A phenylalanine on one of the target's helices lay beside an open-edged β-strand, and the two formed the center of the site. The target was a bacterial HIT family protein, and the binder was a 64-residue minibinder. Every structure and binding outcome described here was predicted by computation rather than measured.

Target sequence: MNIYEDNFCYIKLNDSNIPWLIIYAKEKQKELSDNIQVSKHIFNLAIFIEKEMIDFFKPTKINHASFANYLTQAHWHIMARFSDDGFYPECMWGKKQSDILKDYTKNIDEFCNILKEKLKTFSQTSPQ

Starting binder sequence: MKLSTDELFDRVIEAIIEARERIESSEDPDERVVFLIGPGGEIVESSPDQSPSDFDFIIIEFRR

The two are predicted to dock like this:
């Protein structure tokens, strides 16, 4: 499900026990460094989402991650982390720290709807 | 010392470029590079005595 889309990127919700969004670049670039203007747009979007996640979920920490290339697309991850999310203090791709993964996504649909509305005005502030 | 958003972005791109260069120069097909970027913009390669979740940004590069 796409939460947001513009000419440069789109955002999907990742299936997880934590709030986890992924921003995908629409143009085929293997790395975010291959197109600095698109990547700055994505970075600004990621920072905006971080602030909204902090306000809504009150996480222990926000993690960002840039991943190259098990996929053919550059993409950026934003994750709301909690001390009992099952992986903390490791990253979400690291060693599991617990067999029990507490679910922090009960209100995720509400968050996504709020974010969709706020992002409608985001493109008006994007640098050219 | 705190960095502006623009300065932090530049540090993130710097880390991505460095990680890609290391992967491209490596003869190990399983080579993997993880850089961590703190709130002050410090770039640190991941090690056993670093807690990844204490950093704002995690850059993960691998050939596959």

The binder's first helix lay across target I36, K40 and F43, while its third strand paired with the target backbone at H64 and S66. Each mutant was made from, and compared with, the parent sequence, meaning the best design up to that point. Mutations always refer to the binder.

The F9L/E61I mutant was classified as strongly affinity-reducing in the predictions and was not retained. Binder F9 had rested against target I36, S39, K40 and F43, and binder E61 had sat near the like-charged target E31. The mutant could not be placed reliably. Losing the broad aromatic ring may have outweighed any relief of repulsion.

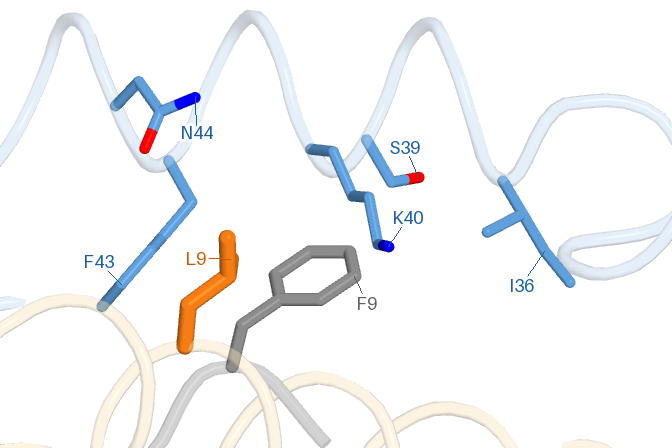
F9L beside target I36, S39, K40, F43 and N44, with the old side chain in gray, the new one in orange and target residues in blue. Here and below, any dashes link polar atoms that lie close in one sampled model; only those that persist from model to model count as bonds in the text.

Against the target, the V12F/F55Q/R64A form was predicted to perform worse than the parent sequence, which was kept. Binder V12 had contacted target W76, the backbone of binder F55 had hydrogen-bonded to target N63, and binder R64 had only grazed target N69 and Y70. No dependable complex emerged, so crowding beside W76 remained only one possible cause.

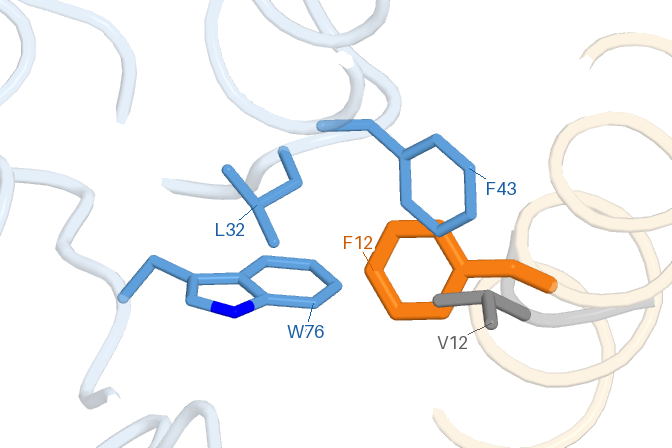
V12F with target L32, F43 and W76.

With F57L and I58V in place, the binder was expected to bind less well, and both were dropped. Binder F57 had nestled among target F43, H64 and W76, while binder I58 paired with the backbone of target H64 and S66. The mutant's position was uncertain, but both mutations shrank side chains and plausibly left the interface underfilled.

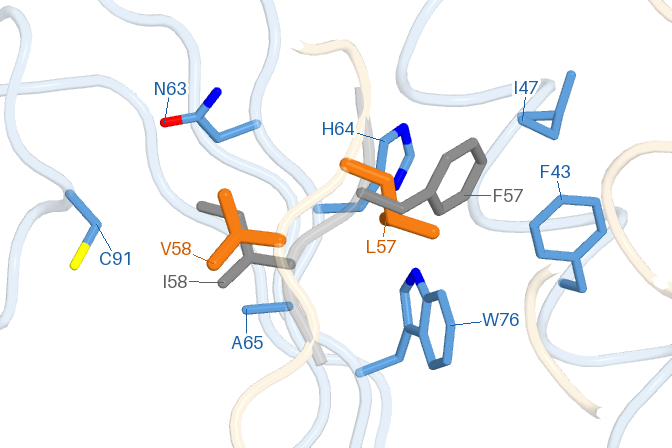
I58V and F57L with target F43, H64, A65 and W76.

The effect of I13M and D54L was to raise predicted binding, and this mutant became the parent sequence. Binder M13 kept the contact with target I36 but lost that with S33. Binder D54 had scarcely reached target K61 and Y88, whereas L54 settled against Y88. A nonpolar side chain probably suited that ring better than a carboxylate, although the mutations were not separated.

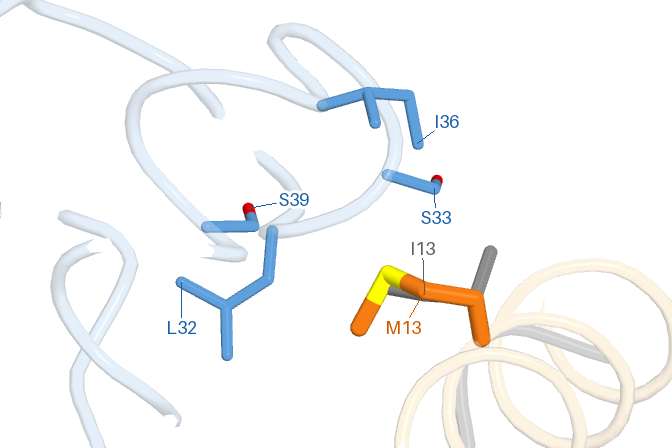
I13M with target L32, S33, I36 and S39.

The F9E/V12P mutant lost much of its predicted affinity and was discarded. It had no trustworthy binding geometry. Glutamate replaced the ring that had covered target I36 and F43, and proline replaced the valine next to target W76. Burying a charge and interrupting the helix's backbone hydrogen bonds were both likely to be costly.

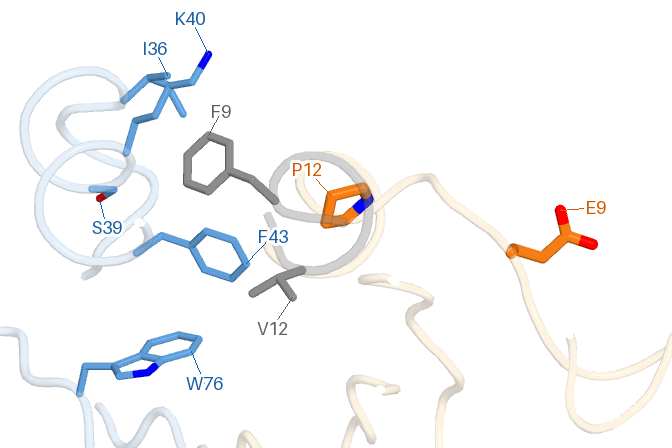
F9E and V12P, laid onto the parent's pose, with target I36, K40, F43 and W76.

F9M/S53I/D56E was classified as strongly affinity-reducing by prediction, leaving the parent sequence unchanged. Besides the helix contact at binder F9, it altered binder S53, which had hydrogen-bonded to target N63 and P89, and binder D56, which had formed a salt bridge with target K61. The complex could not be modelled with confidence, and no single cause could be assigned.

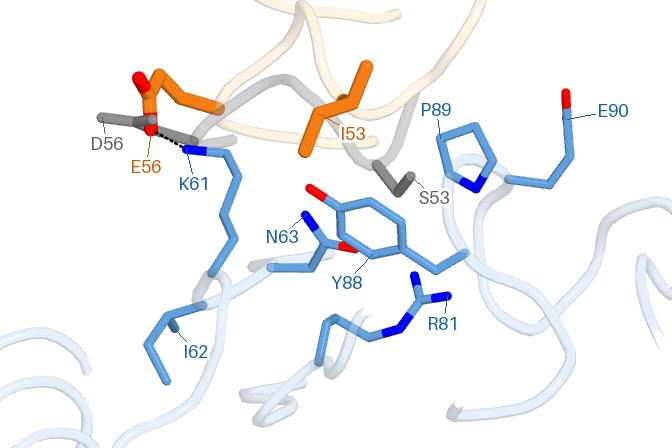
S53I and D56E with target K61, N63, Y88 and P89.

The S53G/E61D/F62R form was predicted to perform far better than the parent sequence and replaced it. Binder G53 gave up serine's side-chain contacts but kept backbone bonds to target N63 and P89. Binder D61 still touched target A68, without the close approach to the negative target E31. Where binder F62 had leaned on target N69, R62 made a backbone bond with target A68, and binder R20 gained contact with target Y70. Reduced repulsion, extended strand pairing and a more accommodating loop could each have contributed.

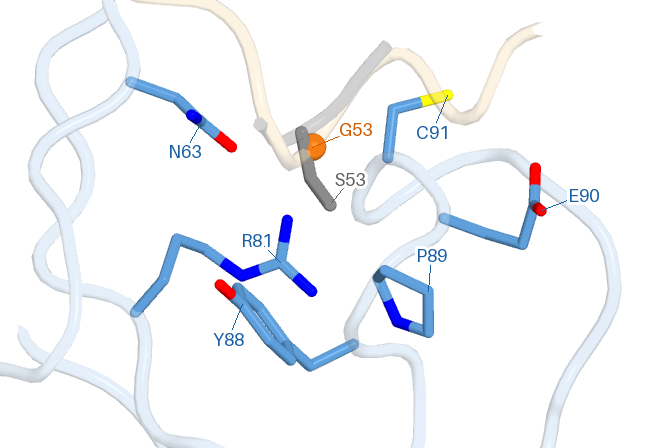
S53G with target N63, R81, Y88 and P89.

With F57Q, I60L and R63K in place, modelled binding was far weaker, and the mutant was set aside without a reliable pose. In the parent, binder F57 had met target F43, H64 and W76, binder I60 had met target F67 and W93, and binder R63 had met target Y70. A polar amide was probably a poor substitute within an aromatic cluster, and leucine favors strands less than isoleucine does.

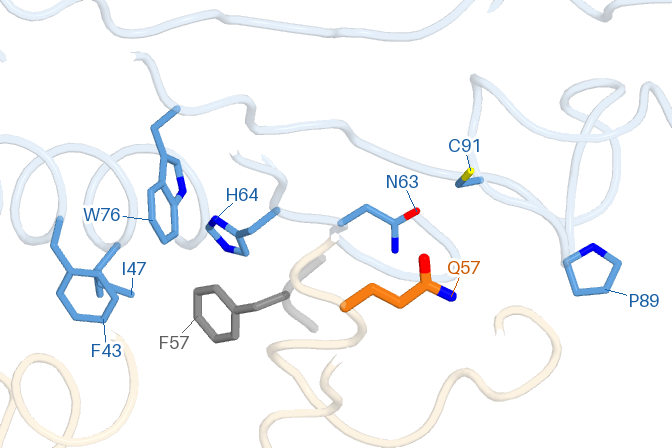
F57Q with target F43, I47, H64 and W76.

I59V, I60F and R63N together sharply reduced predicted binding and were not kept. Binder position 59 remained marginal. Binder F60 only brushed target S66 and F67, losing isoleucine's backbone bonds to target S66 and A68 and its contact with W93. Binder N63 gained a hydrogen bond to target Y70 and binder R64 reached W93, but binder R20 and E24 left Y70. The bulky ring may have pried the strands apart.

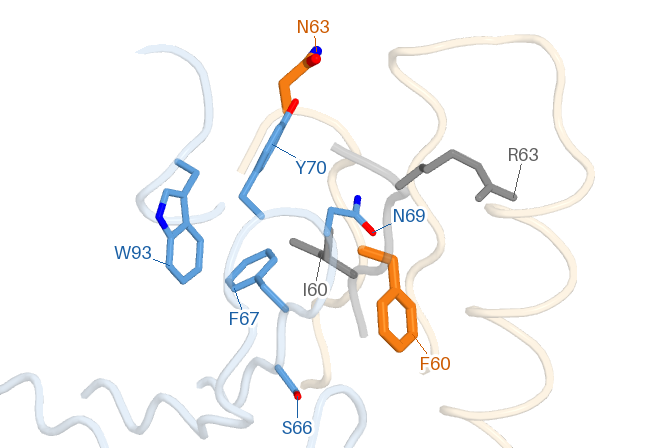
I60F and R63N with target S66, F67, Y70 and W93.

The F9R/V12I/L54V mutant lost a great deal of computed affinity and was also dropped. Binder F9 and V12 had shared target F43, and binder L54 had lain against target Y88 and P89. No credible pose was obtained. Arginine would have brought a positive charge onto a largely nonpolar patch beside target K40, though the other mutations could also have mattered.

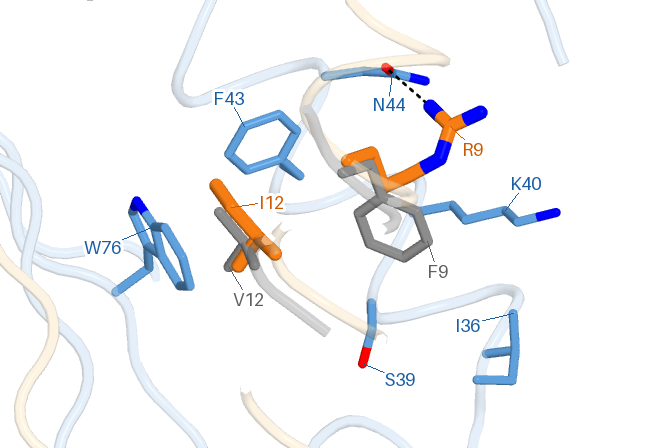
F9R and V12I with target I36, K40, F43 and W76.

I16F/F57Y was classified as strongly affinity-reducing in the model, so the parent sequence stood. Binder F16 touched target L32, as isoleucine had. Binder Y57 retained target H64 and W76 but lost F43, while binder R20 and E24 lost target Y70 and binder G53 lost its bond to target N63. The added hydroxyl may have fitted poorly in the cluster, although the larger residue at 16 could also have disturbed the fit.

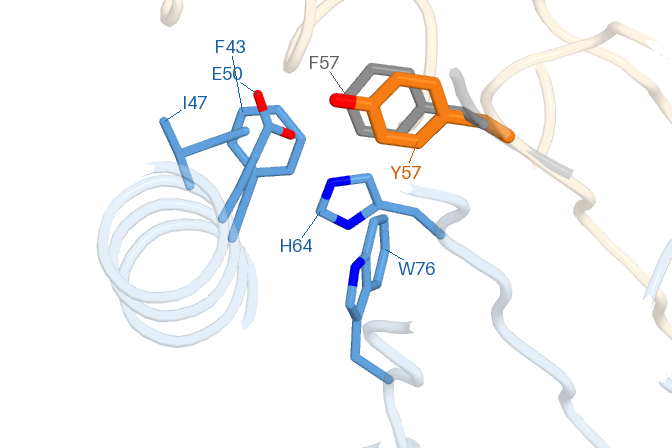
F57Y with target F43, I47, E50, H64 and W76.

The F55L/D56N form was predicted to perform far worse than the parent sequence and went no further. Binder L55 touched target H64 but lacked the former backbone bond to target N63. Binder N56 merely rested against that asparagine, having lost both the salt bridge to target K61 and the backbone pairing with H64. Binder I58 gained target C91, but contacts with target Y70 and P89 lapsed, suggesting a loosened strand.

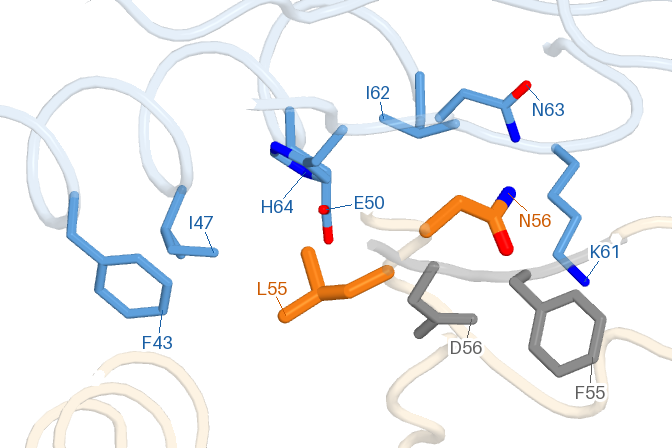
D56N and F55L with target F43, K61, N63 and H64.

With L54D and D56S in place, the binder was expected to bind much more weakly, and neither was retained. Binder D54 hydrogen-bonded to target Y88, replacing leucine's contacts with Y88 and P89 and the backbone bond to target K61. Binder S56 still paired with target H64 but could not form the salt bridge. A nearby aspartate evidently did not substitute for the one at 56.

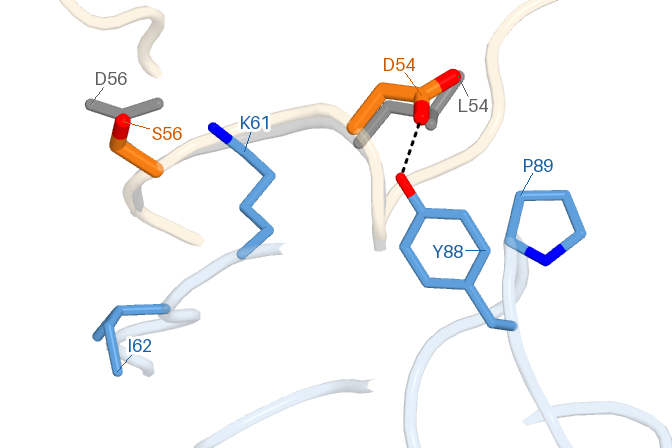
D56S and L54D with target K61, I62, Y88 and P89.

The effect of M13R, D56N and I58E was a steep fall in predicted binding, and the parent sequence was kept. Binder R13 still touched target I36, and the backbone pairing at 56 and 58 survived. However, binder N56 offered target K61 only a neutral hydrogen bond, and binder E58 lost isoleucine's contacts with target N63, A65 and W93. Backbone pairing thus appeared insufficient without suitable side chains.

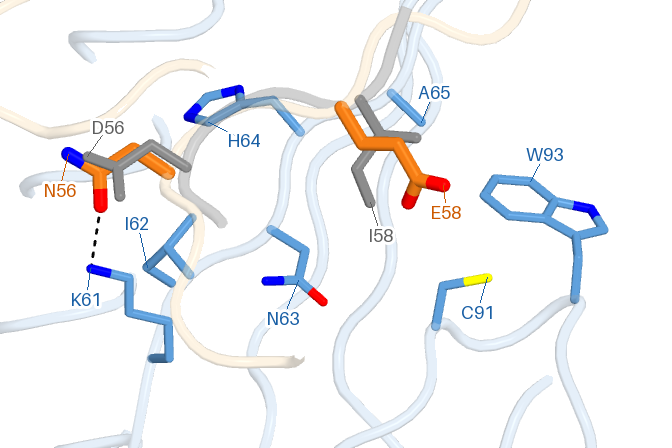
I58E and D56N with target K61, N63, A65 and W93.

The L36K/L54D/R62P mutant lost much predicted affinity and was not carried forward. Binder position 36 made no lasting target contact in either form. Binder D54 gave up target Y88 and P89 and only skimmed K61. Binder P62 lost the backbone bond to target A68, consistent with proline's lack of an amide hydrogen. Binder V12 also parted from target W76, which binder I16 now touched instead of target L32.

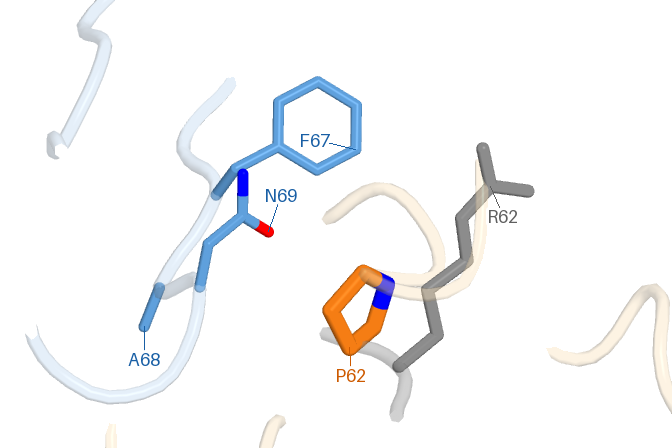
R62P with target F67, A68 and N69.

P39K/P52E/F55Y was classified as affinity-enhancing in the predictions and became the parent sequence. Binder P39 had made no persistent contact, whereas K39 formed a salt bridge with target E50. Binder E52 touched target C91 as proline had, and binder Y55 preserved the backbone bond to target N63. The new charge pair was the most evident explanation, but it was not tested alone.

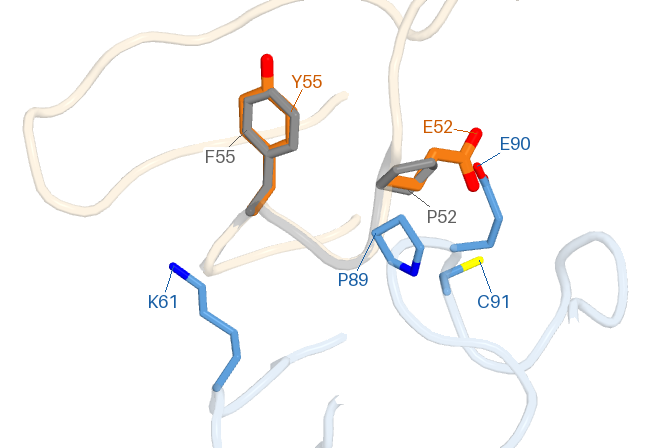
P52E and F55Y with target K61, P89, E90 and C91.

The E52T/I58F form was predicted to perform worse than the parent sequence and was not adopted. Binder T52 made only glancing contact with target P89, E90 and C91. Binder F58 kept its backbone bonds and its contacts with target N63 and A65, and also reached C91. Binder I60 lost target W93, however, and binder I23 lost target Y70, so the larger ring may have gained contact at the expense of other residues.

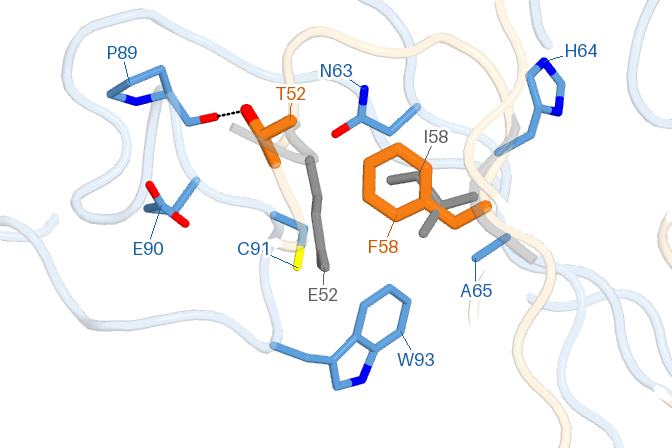
I58F and E52T with target N63, A65, C91 and W93.

With Y55L, F57M and I60Q in place, predicted binding was far weaker, and the parent sequence remained. Binder L55 traded the backbone bond to target N63 for contacts with target F43 and H64. Binder M57 retained only target W76, while binder Q60 touched target F67 but lost W93 and the pairing with S66 and A68. The binder shifted, and new contacts with target N63 and N69 apparently did not compensate.

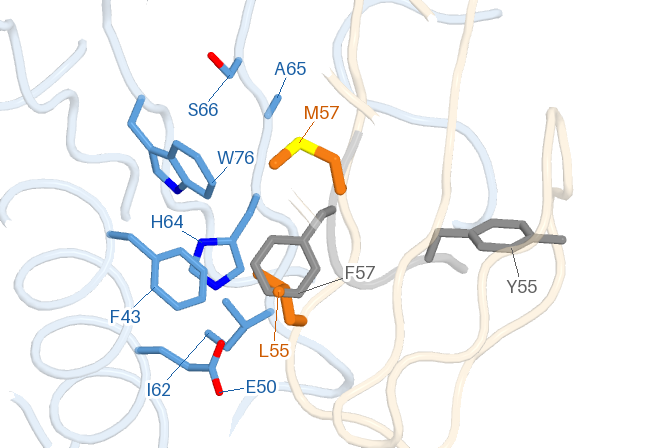
F57M and Y55L with target F43, H64, S66 and W76.

The best design overall carried I13M, P39K, P52E, S53G, D54L, F55Y, E61D and F62R. It had a confidently modelled interface and was predicted to bind far better than the starting design.

Final binder sequence: MKLSTDELFDRVMEAIIEARERIESSEDPDERVVFLIGKGGEIVESSPDQSEGLYDFIIIDRRR

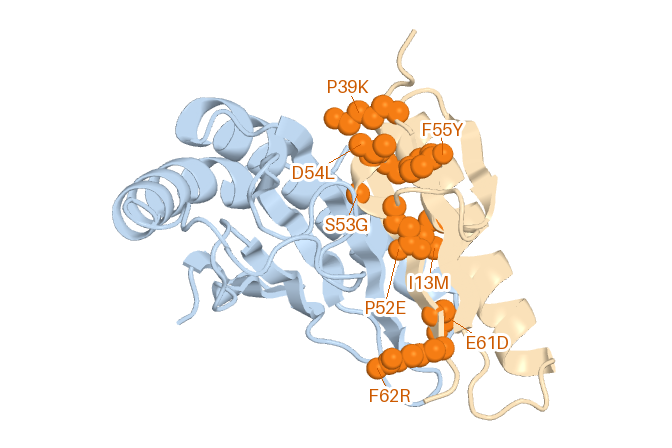
The final complex, with the target in pale blue, the binder in pale orange and side chains that differ from the start as orange spheres.

Because mutations always came in groups, preferences at individual positions were inferred. The predictions favored a binder that covered target F43 and W76 with phenylalanines at 9 and 57 and a small valine at 12. They also favored continuous backbone pairing along target H64, S66 and A68, with isoleucine at binder 58 and 60, the latter against target F67 and W93. In the preceding binder loop, glycine at 53, leucine at 54 against target Y88 and P89, and an aromatic residue at 55 accompanied the best results. Charges were favored where they had partners, as with binder D56 at target K61 and binder K39 at target E50. The predictions disfavored polar or charged residues at the nonpolar contacts, bulkier rings at binder 12, 57, 58 or 60, loss of the aspartate at 56, and proline within the binding helix or paired strand.